# Side-chain changes in a minibinder against bacterial glutaredoxin

The target was a bacterial glutaredoxin: MADVKIYVTEYCGYCKMAERLLTELNIAYEEIDVTHDVEQRKALVEITGKRTVPQIFIRDEPIGGYTDLKALQDSGKLAELFPS

The starting design was a minibinder of 94 residues: SEDDVTEEEIEEVRKEFPEDHWVKVYKSLKKSAKKRGLDLSAEDLREALRNIRKIQEKEGGAPFEYEVEVNGKEYIVKPDGAEMKIRLKGEPED

Modelled complex:
């Protein structure tokens, strides 16, 4: 199981940006497409309070979306979570 | 072209929306609007794209559905499989 899960829908530019960032950093992730899964989208809102994708989880902890992932990278915290 | 999208329409979208997926959104919205009998011009559809992009930028992501205003009317836009569907706000889904 990958340590990162990213919930996405189709037609989502920020989802592609988040996946590209993870790929460039060699961080494995599991993509979960919720375009057709109304119940899963409702569950995400209940867990995170957010109605947008991407929604990114690191080791089962929601960290937010693309801008939050980018902030973790820029601060150096993402490197601490995934040391090479 | 499929579903009456001209090369001129595609060129106009690419001028304003450089990312490749916007042409797909445009085509899907035009197809959906036609099926629902909505009278949306090429400029109206580009205005919808502008509003969709602004919402994404404001929220830092893509919501599960969009409320967009075009020509004083409000529409609901949402992904549904390989399509991006549009309907007048207050009308039932199909």
């Amino acid at each position: 199981m990958a340590d990162v899960k990213i919930y996405v829908t189709e037609y989502c530019g920020y989802c592609k940006m988040a996946e590209r960032l993870l790929t460039e950093l060699n961080i494995a992730y599991e993509e979960i497409d919720v375009t057709h899964d109304v119940e899963q989208r409702k569950a995400l809102v209940e867990i995170t309070g957010k109605r947008t994708v991407p929604q990114i989880f690191i080791r089962d902890e929601p960290i937010g979306g693309y801008t939050d992932l980018k902030a973790l990278q820029d601060s150096g915290k993402l490197a601490e979570l995934f040391p090479s | 072209s499929e579903d009456d999208v001209t090369e001129e329409e595609i060129e106009e979208v690419r001028k304003e929306f450089p990312e490749d997926h916007w042409v797909k959104v445009y085509k899907s919205l035009k197809k959906s609007a036609k099926k629902r009998g909505l009278d949306l011009s090429a400029e109206d559809l580009r205005e919808a794209l502008r509003n969709i992009r602004k919402i994404q930028e404001k929220e830092g992501g893509a919501p599960f559905e969009y409320e967009v205003e075009v020509n004083g009317k409000e529409y609901i836009v949402k992904p549904d499989g390989a399509e991006m569907k549009i309907r007048l706000k207050g009308e039932p889904e199909d």

All structures and outcomes described here were predicted by a model, and none was checked by experiment.

## Q56Y

The mutant Q56Y, in the binder's third helix, ranked worse than the starting design, which remained the incumbent. Glutamine had rested against the ring of target Y14. With tyrosine in its place, the model found no reliable arrangement of the complex. A rigid ring may have fitted poorly where a flexible chain had lain, although there were no new contacts to confirm this.

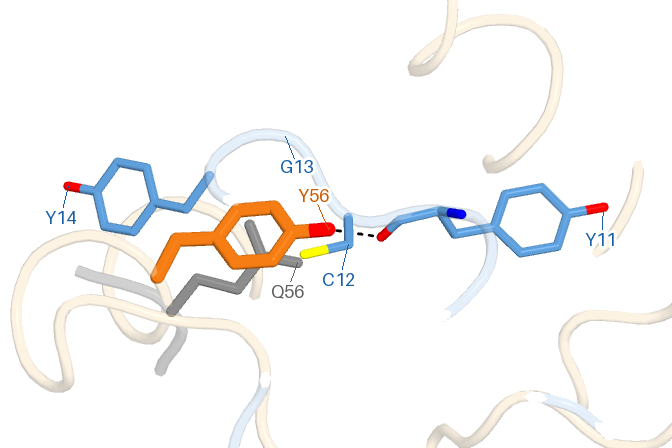
Binder change Q56Y, with the old side chain in gray, the new one in orange and target Y11, C12, G13 and Y14 in blue. Each close-up shows one of several predicted models, with close polar atoms joined by dashes; the text goes by what most predictions agree on, which may be fewer bonds.

## P79A

Predicted binding was essentially unchanged by P79A, in the second strand, and the change was not kept. Proline had only grazed target T9, E10 and T35, and alanine made similarly faint contact with target R41. Neither side chain appeared to contribute much to the interface.

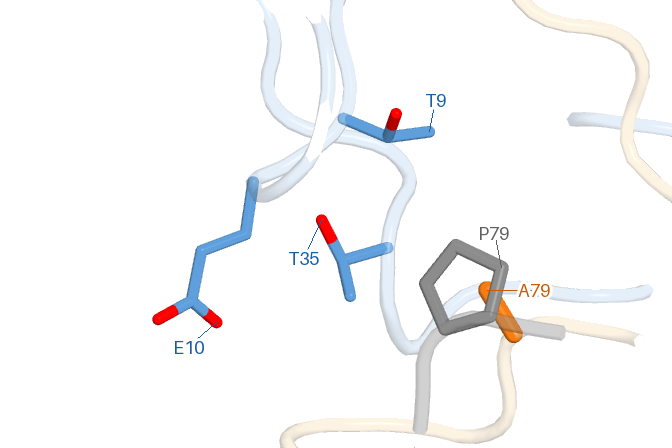
Binder change P79A beside target T9, E10 and T35.

## E57A

E57A, in the third helix, came out about level with the incumbent in the prediction and was set aside. Both glutamate and alanine lay at the fringe of target Y14. The longer chain and its negative charge therefore seemed dispensable for recognition.

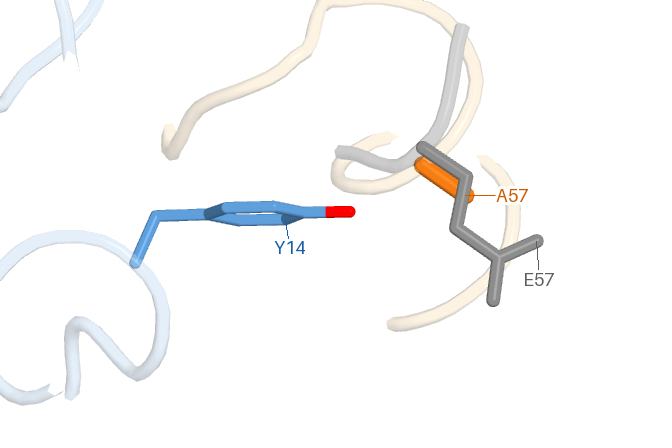
Binder change E57A with target Y14.

## D80N

Replacing an acid with its amide in the second strand, D80N, left the ranking about the same, so aspartate stayed. It had brushed target T35 and H36, whereas asparagine brushed only H36. Nearby, the backbone of binder A82 gained a hydrogen bond to target E10, with no evident net benefit.

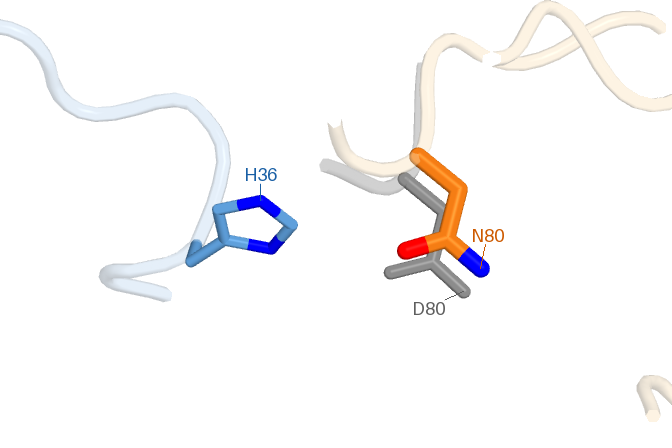
Binder change D80N with target H36.

## F64M

F64M, in the loop after the third helix, was expected to hurt binding and was discarded. Phenylalanine had nestled among target T9, R41, R51 and V53, while its backbone formed a hydrogen bond with that of R51. The methionine mutant could not be placed on the target with confidence. Methionine is nonpolar but flexible, so hydrophobicity alone was apparently no substitute for a broad, flat ring.

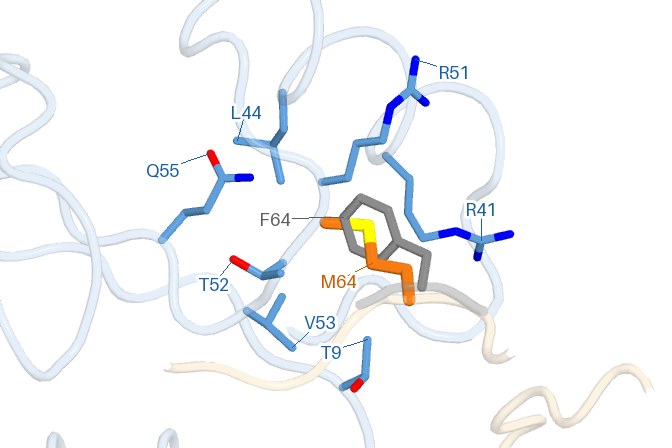
Binder change F64M among target residues including T9, R41, L44, R51 and V53.

## F64N

With F64N, the binder was less likely to bind, by the model, and the incumbent stood. No dependable binding geometry emerged to replace the phenylalanine contacts. A short, polar amide probably could not cover target V53 or the hydrocarbon portions of target R41 and R51 as the ring had.

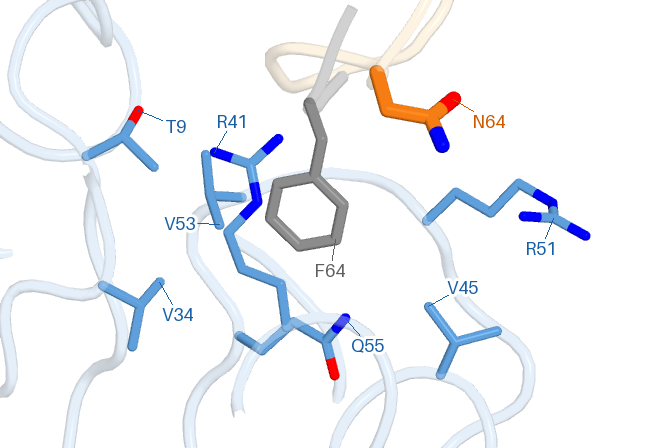
Binder change F64N with target R41, V45, R51, V53 and their neighbors.

## F64D

F64D also ranked worse and was dropped. A carboxylate might have seemed a natural partner for target R41 and R51, yet the model settled on no convincing complex. This suggested that the arginines served here as surfaces to lie against, and that an opposite charge could not make up for the missing ring.

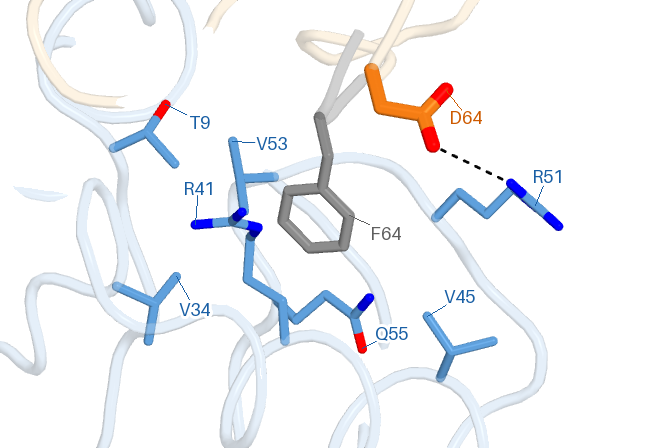
Binder change F64D near target residues including R41 and R51.

## F64S

Predicted binding was reduced by F64S, and phenylalanine was again retained. The mutant's position on the target was uncertain. Serine, small and polar, would presumably have left vacant most of the space between target T9, R41, R51 and V53.

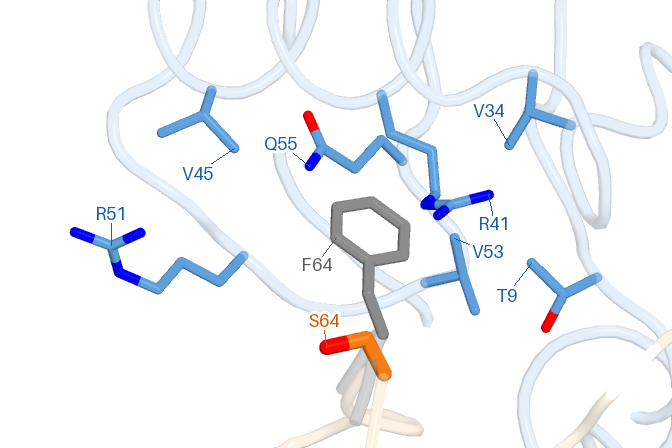
Binder change F64S with target residues including T9, V34, R41 and V53.

## F64Q

The F64Q mutant came out behind in the prediction and was not carried forward. Glutamine offered more reach than asparagine or serine, but it too gave no trustworthy placement. All these replacements could in principle have made the backbone hydrogen bond to target R51, so their shared defect was most plausibly the loss of aromatic bulk and shape.

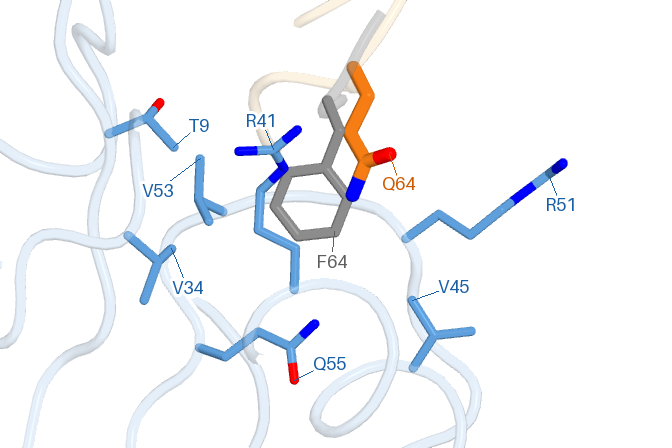
Binder change F64Q with target residues including R41, R51, V53 and Q55.

## G61F

G61F, earlier in the same loop, ranked worse, leaving the starting design in place. Glycine had made only glancing contact with target Y14, T52 and V53, and the mutant yielded no well-defined complex. There may have been too little room for a ring, or the loop may have needed the backbone freedom peculiar to glycine.

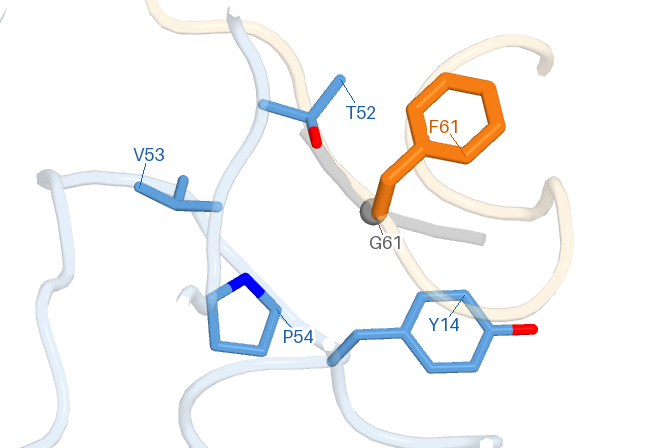
Binder change G61F beside target Y14, T52, V53 and P54.

## A62N

A62N, at the next loop position, improved predicted binding and became the incumbent. Alanine had sat against target C12 and formed a backbone-to-backbone hydrogen bond with target V53. Asparagine preserved both interactions and added a hydrogen bond from its side chain to the backbone of target Y11. Elsewhere, the backbone of binder G81 lost its hydrogen bond to target H36.

A short amide is well suited to pairing with an exposed peptide group. The gain could have come from that bond, from filling the space beside target C12 more fully, or from both.

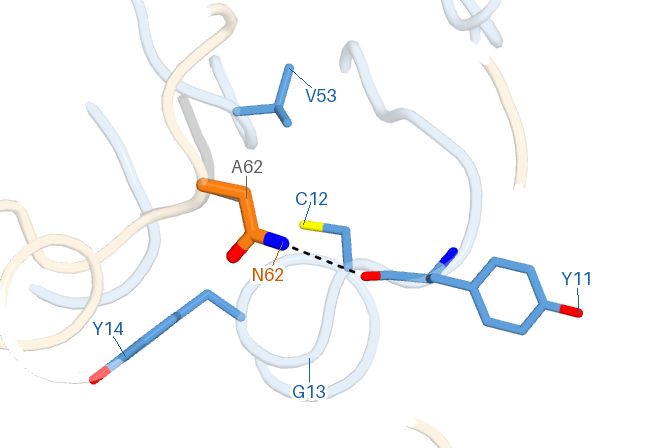
Binder change A62N with target Y11, C12, G13, Y14 and V53.

## N62E

Against the new incumbent, N62E was expected to hurt binding, and asparagine was kept. Glutamate maintained the contact with target C12 and the backbone pairing with target V53, but lacked the hydrogen bond to target Y11. Its longer side chain also brought a negative charge with no apparent partner, which may have been costly to withdraw from water.

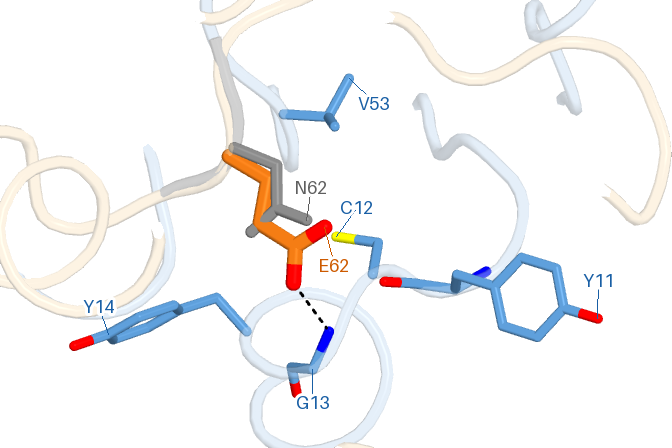
Binder change N62E with target Y11, C12, G13, Y14 and V53.

## A82L

A82L, in the loop after the second strand, came out behind in the prediction and was rejected. In the incumbent, alanine only skimmed target E10 and Y11. Leucine pressed against E10 and made a hydrogen bond to Y11 through its own backbone. Further away, binder Q56 gained contact with target Y14, while binder F64 lost contact with target V45.

The added contacts did not explain the poorer result. One possibility was that the larger residue shifted the binder and disturbed the seating of F64.

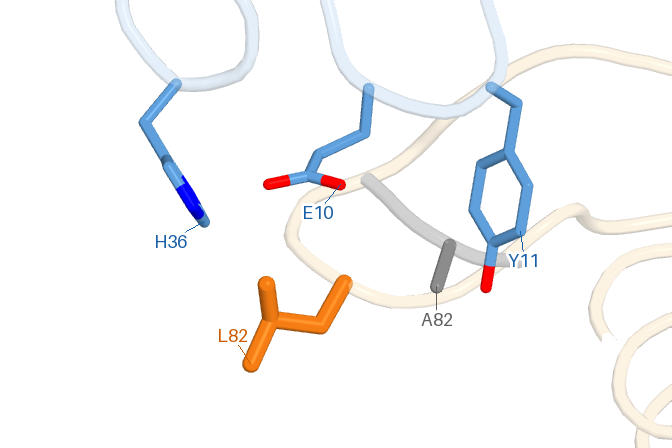
Binder change A82L beside target E10, Y11 and H36.

## V25F

V25F, in the second helix, ranked far better and was carried forward together with A62N. Valine had touched target Y11 in the starting design but had no consistent target contact in the incumbent. Phenylalanine lay against Y11, and its greater reach and aromatic face probably made it a better partner for that ring.

Other contacts adjusted as well. Binder F64 came to rest on target T52 and binder D80 formed a hydrogen bond with target H36, while binder K24 ceased to lean on target Y11. The large gain may thus have reflected better seating of the whole interface as well as the new ring contact.

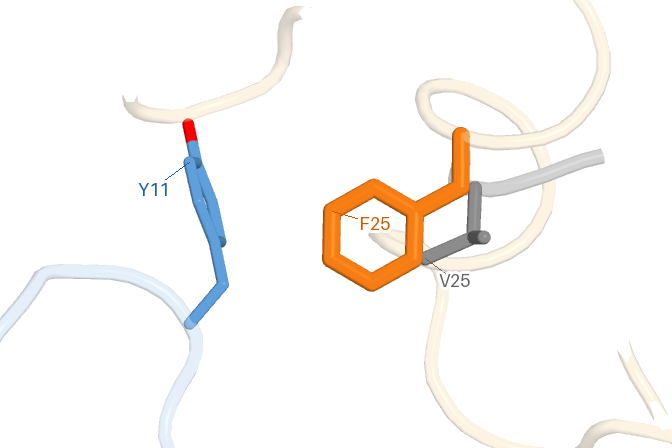
Binder change V25F with target Y11.

## N62Y

By the model, the N62Y mutant was less likely to bind than the A62N/V25F incumbent, and it was not adopted. Tyrosine spread across target Y11, C12 and V53 and kept the backbone pairing with V53, but gave up the hydrogen bond to the Y11 backbone. That broader contact ranked lower suggested a ring too bulky for this part of the loop.

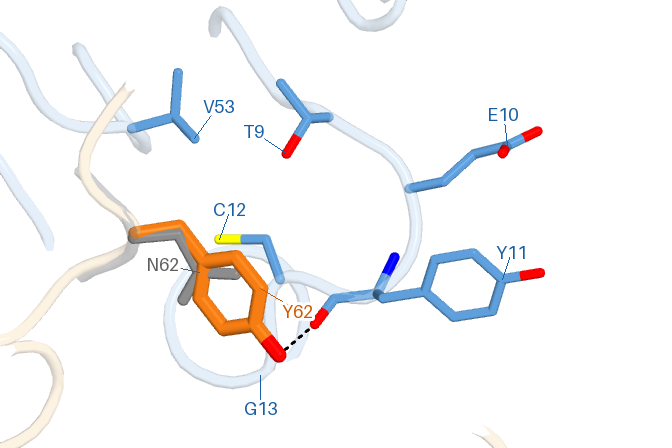
Binder change N62Y among target residues including Y11, C12 and V53.

## N62V

N62V left predicted binding about the same, so the incumbent was retained. Valine kept the contact with target C12 and the backbone pairing with target V53, without the hydrogen bond to target Y11.

That bond therefore appeared dispensable, at least with binder F25 present, and its loss alone was unlikely to explain the glutamate and tyrosine results. A preference for a compact, uncharged residue somewhat larger than alanine fitted all the variants at this position.

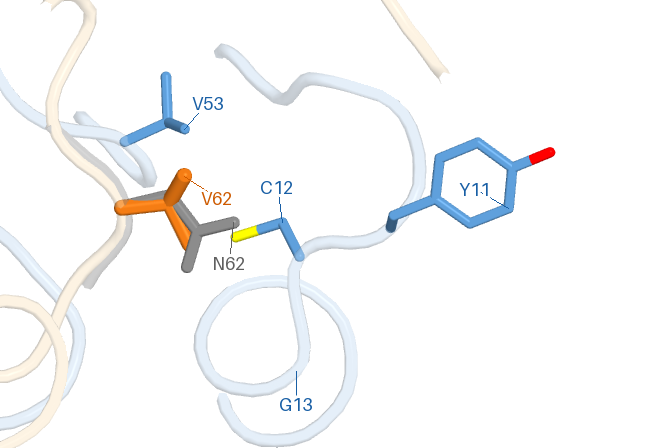
Binder change N62V with target Y11, C12, G13 and V53.

## A62N/V25F and what the target favored

The best design overall was A62N/V25F, which ranked far better than the start and had a confidently predicted interface.

Its sequence was: SEDDVTEEEIEEVRKEFPEDHWVKFYKSLKKSAKKRGLDLSAEDLREALRNIRKIQEKEGGNPFEYEVEVNGKEYIVKPDGAEMKIRLKGEPED

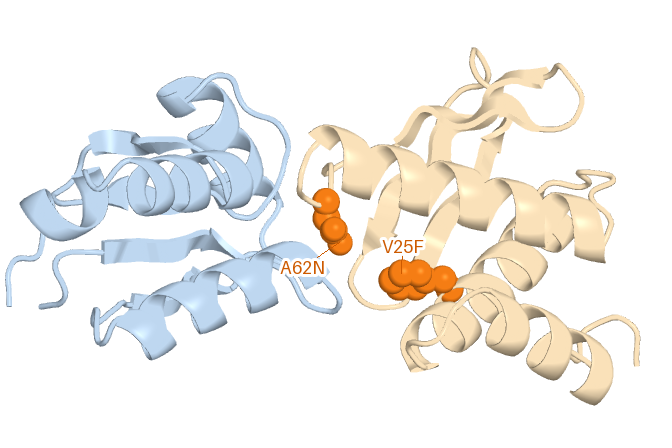
The whole final complex, with the target in pale blue, the binder in pale orange and the changed side chains, F25 and N62, as orange spheres.

The predictions favored a binder with two aromatic anchors and a loop paired to the target's backbone. Binder F25 met target Y11, supported by contacts from binder H21 and A82 and a hydrogen bond from binder K24. Binder F64 lay among target R41, V45, R51, T52 and V53, and none of its tested replacements, all nonaromatic, matched it. The backbones of binder N62 and F64 bonded to those of target V53 and R51, respectively. Around this core, binder E59 and P63 rested on target T52, and binder D80 formed a hydrogen bond with target H36.

The preferred binder side chains were thus phenylalanine at 25 and 64 and a compact neutral residue, asparagine or valine, at 62 beside target C12. The predictions argued against flexible, small or polar substitutes at 64, against glutamate or tyrosine at 62, and against the bulkier residues tried at 56, 61 and 82. The changes tried at 57, 79 and 80, all peripheral in the starting design, made little predicted difference.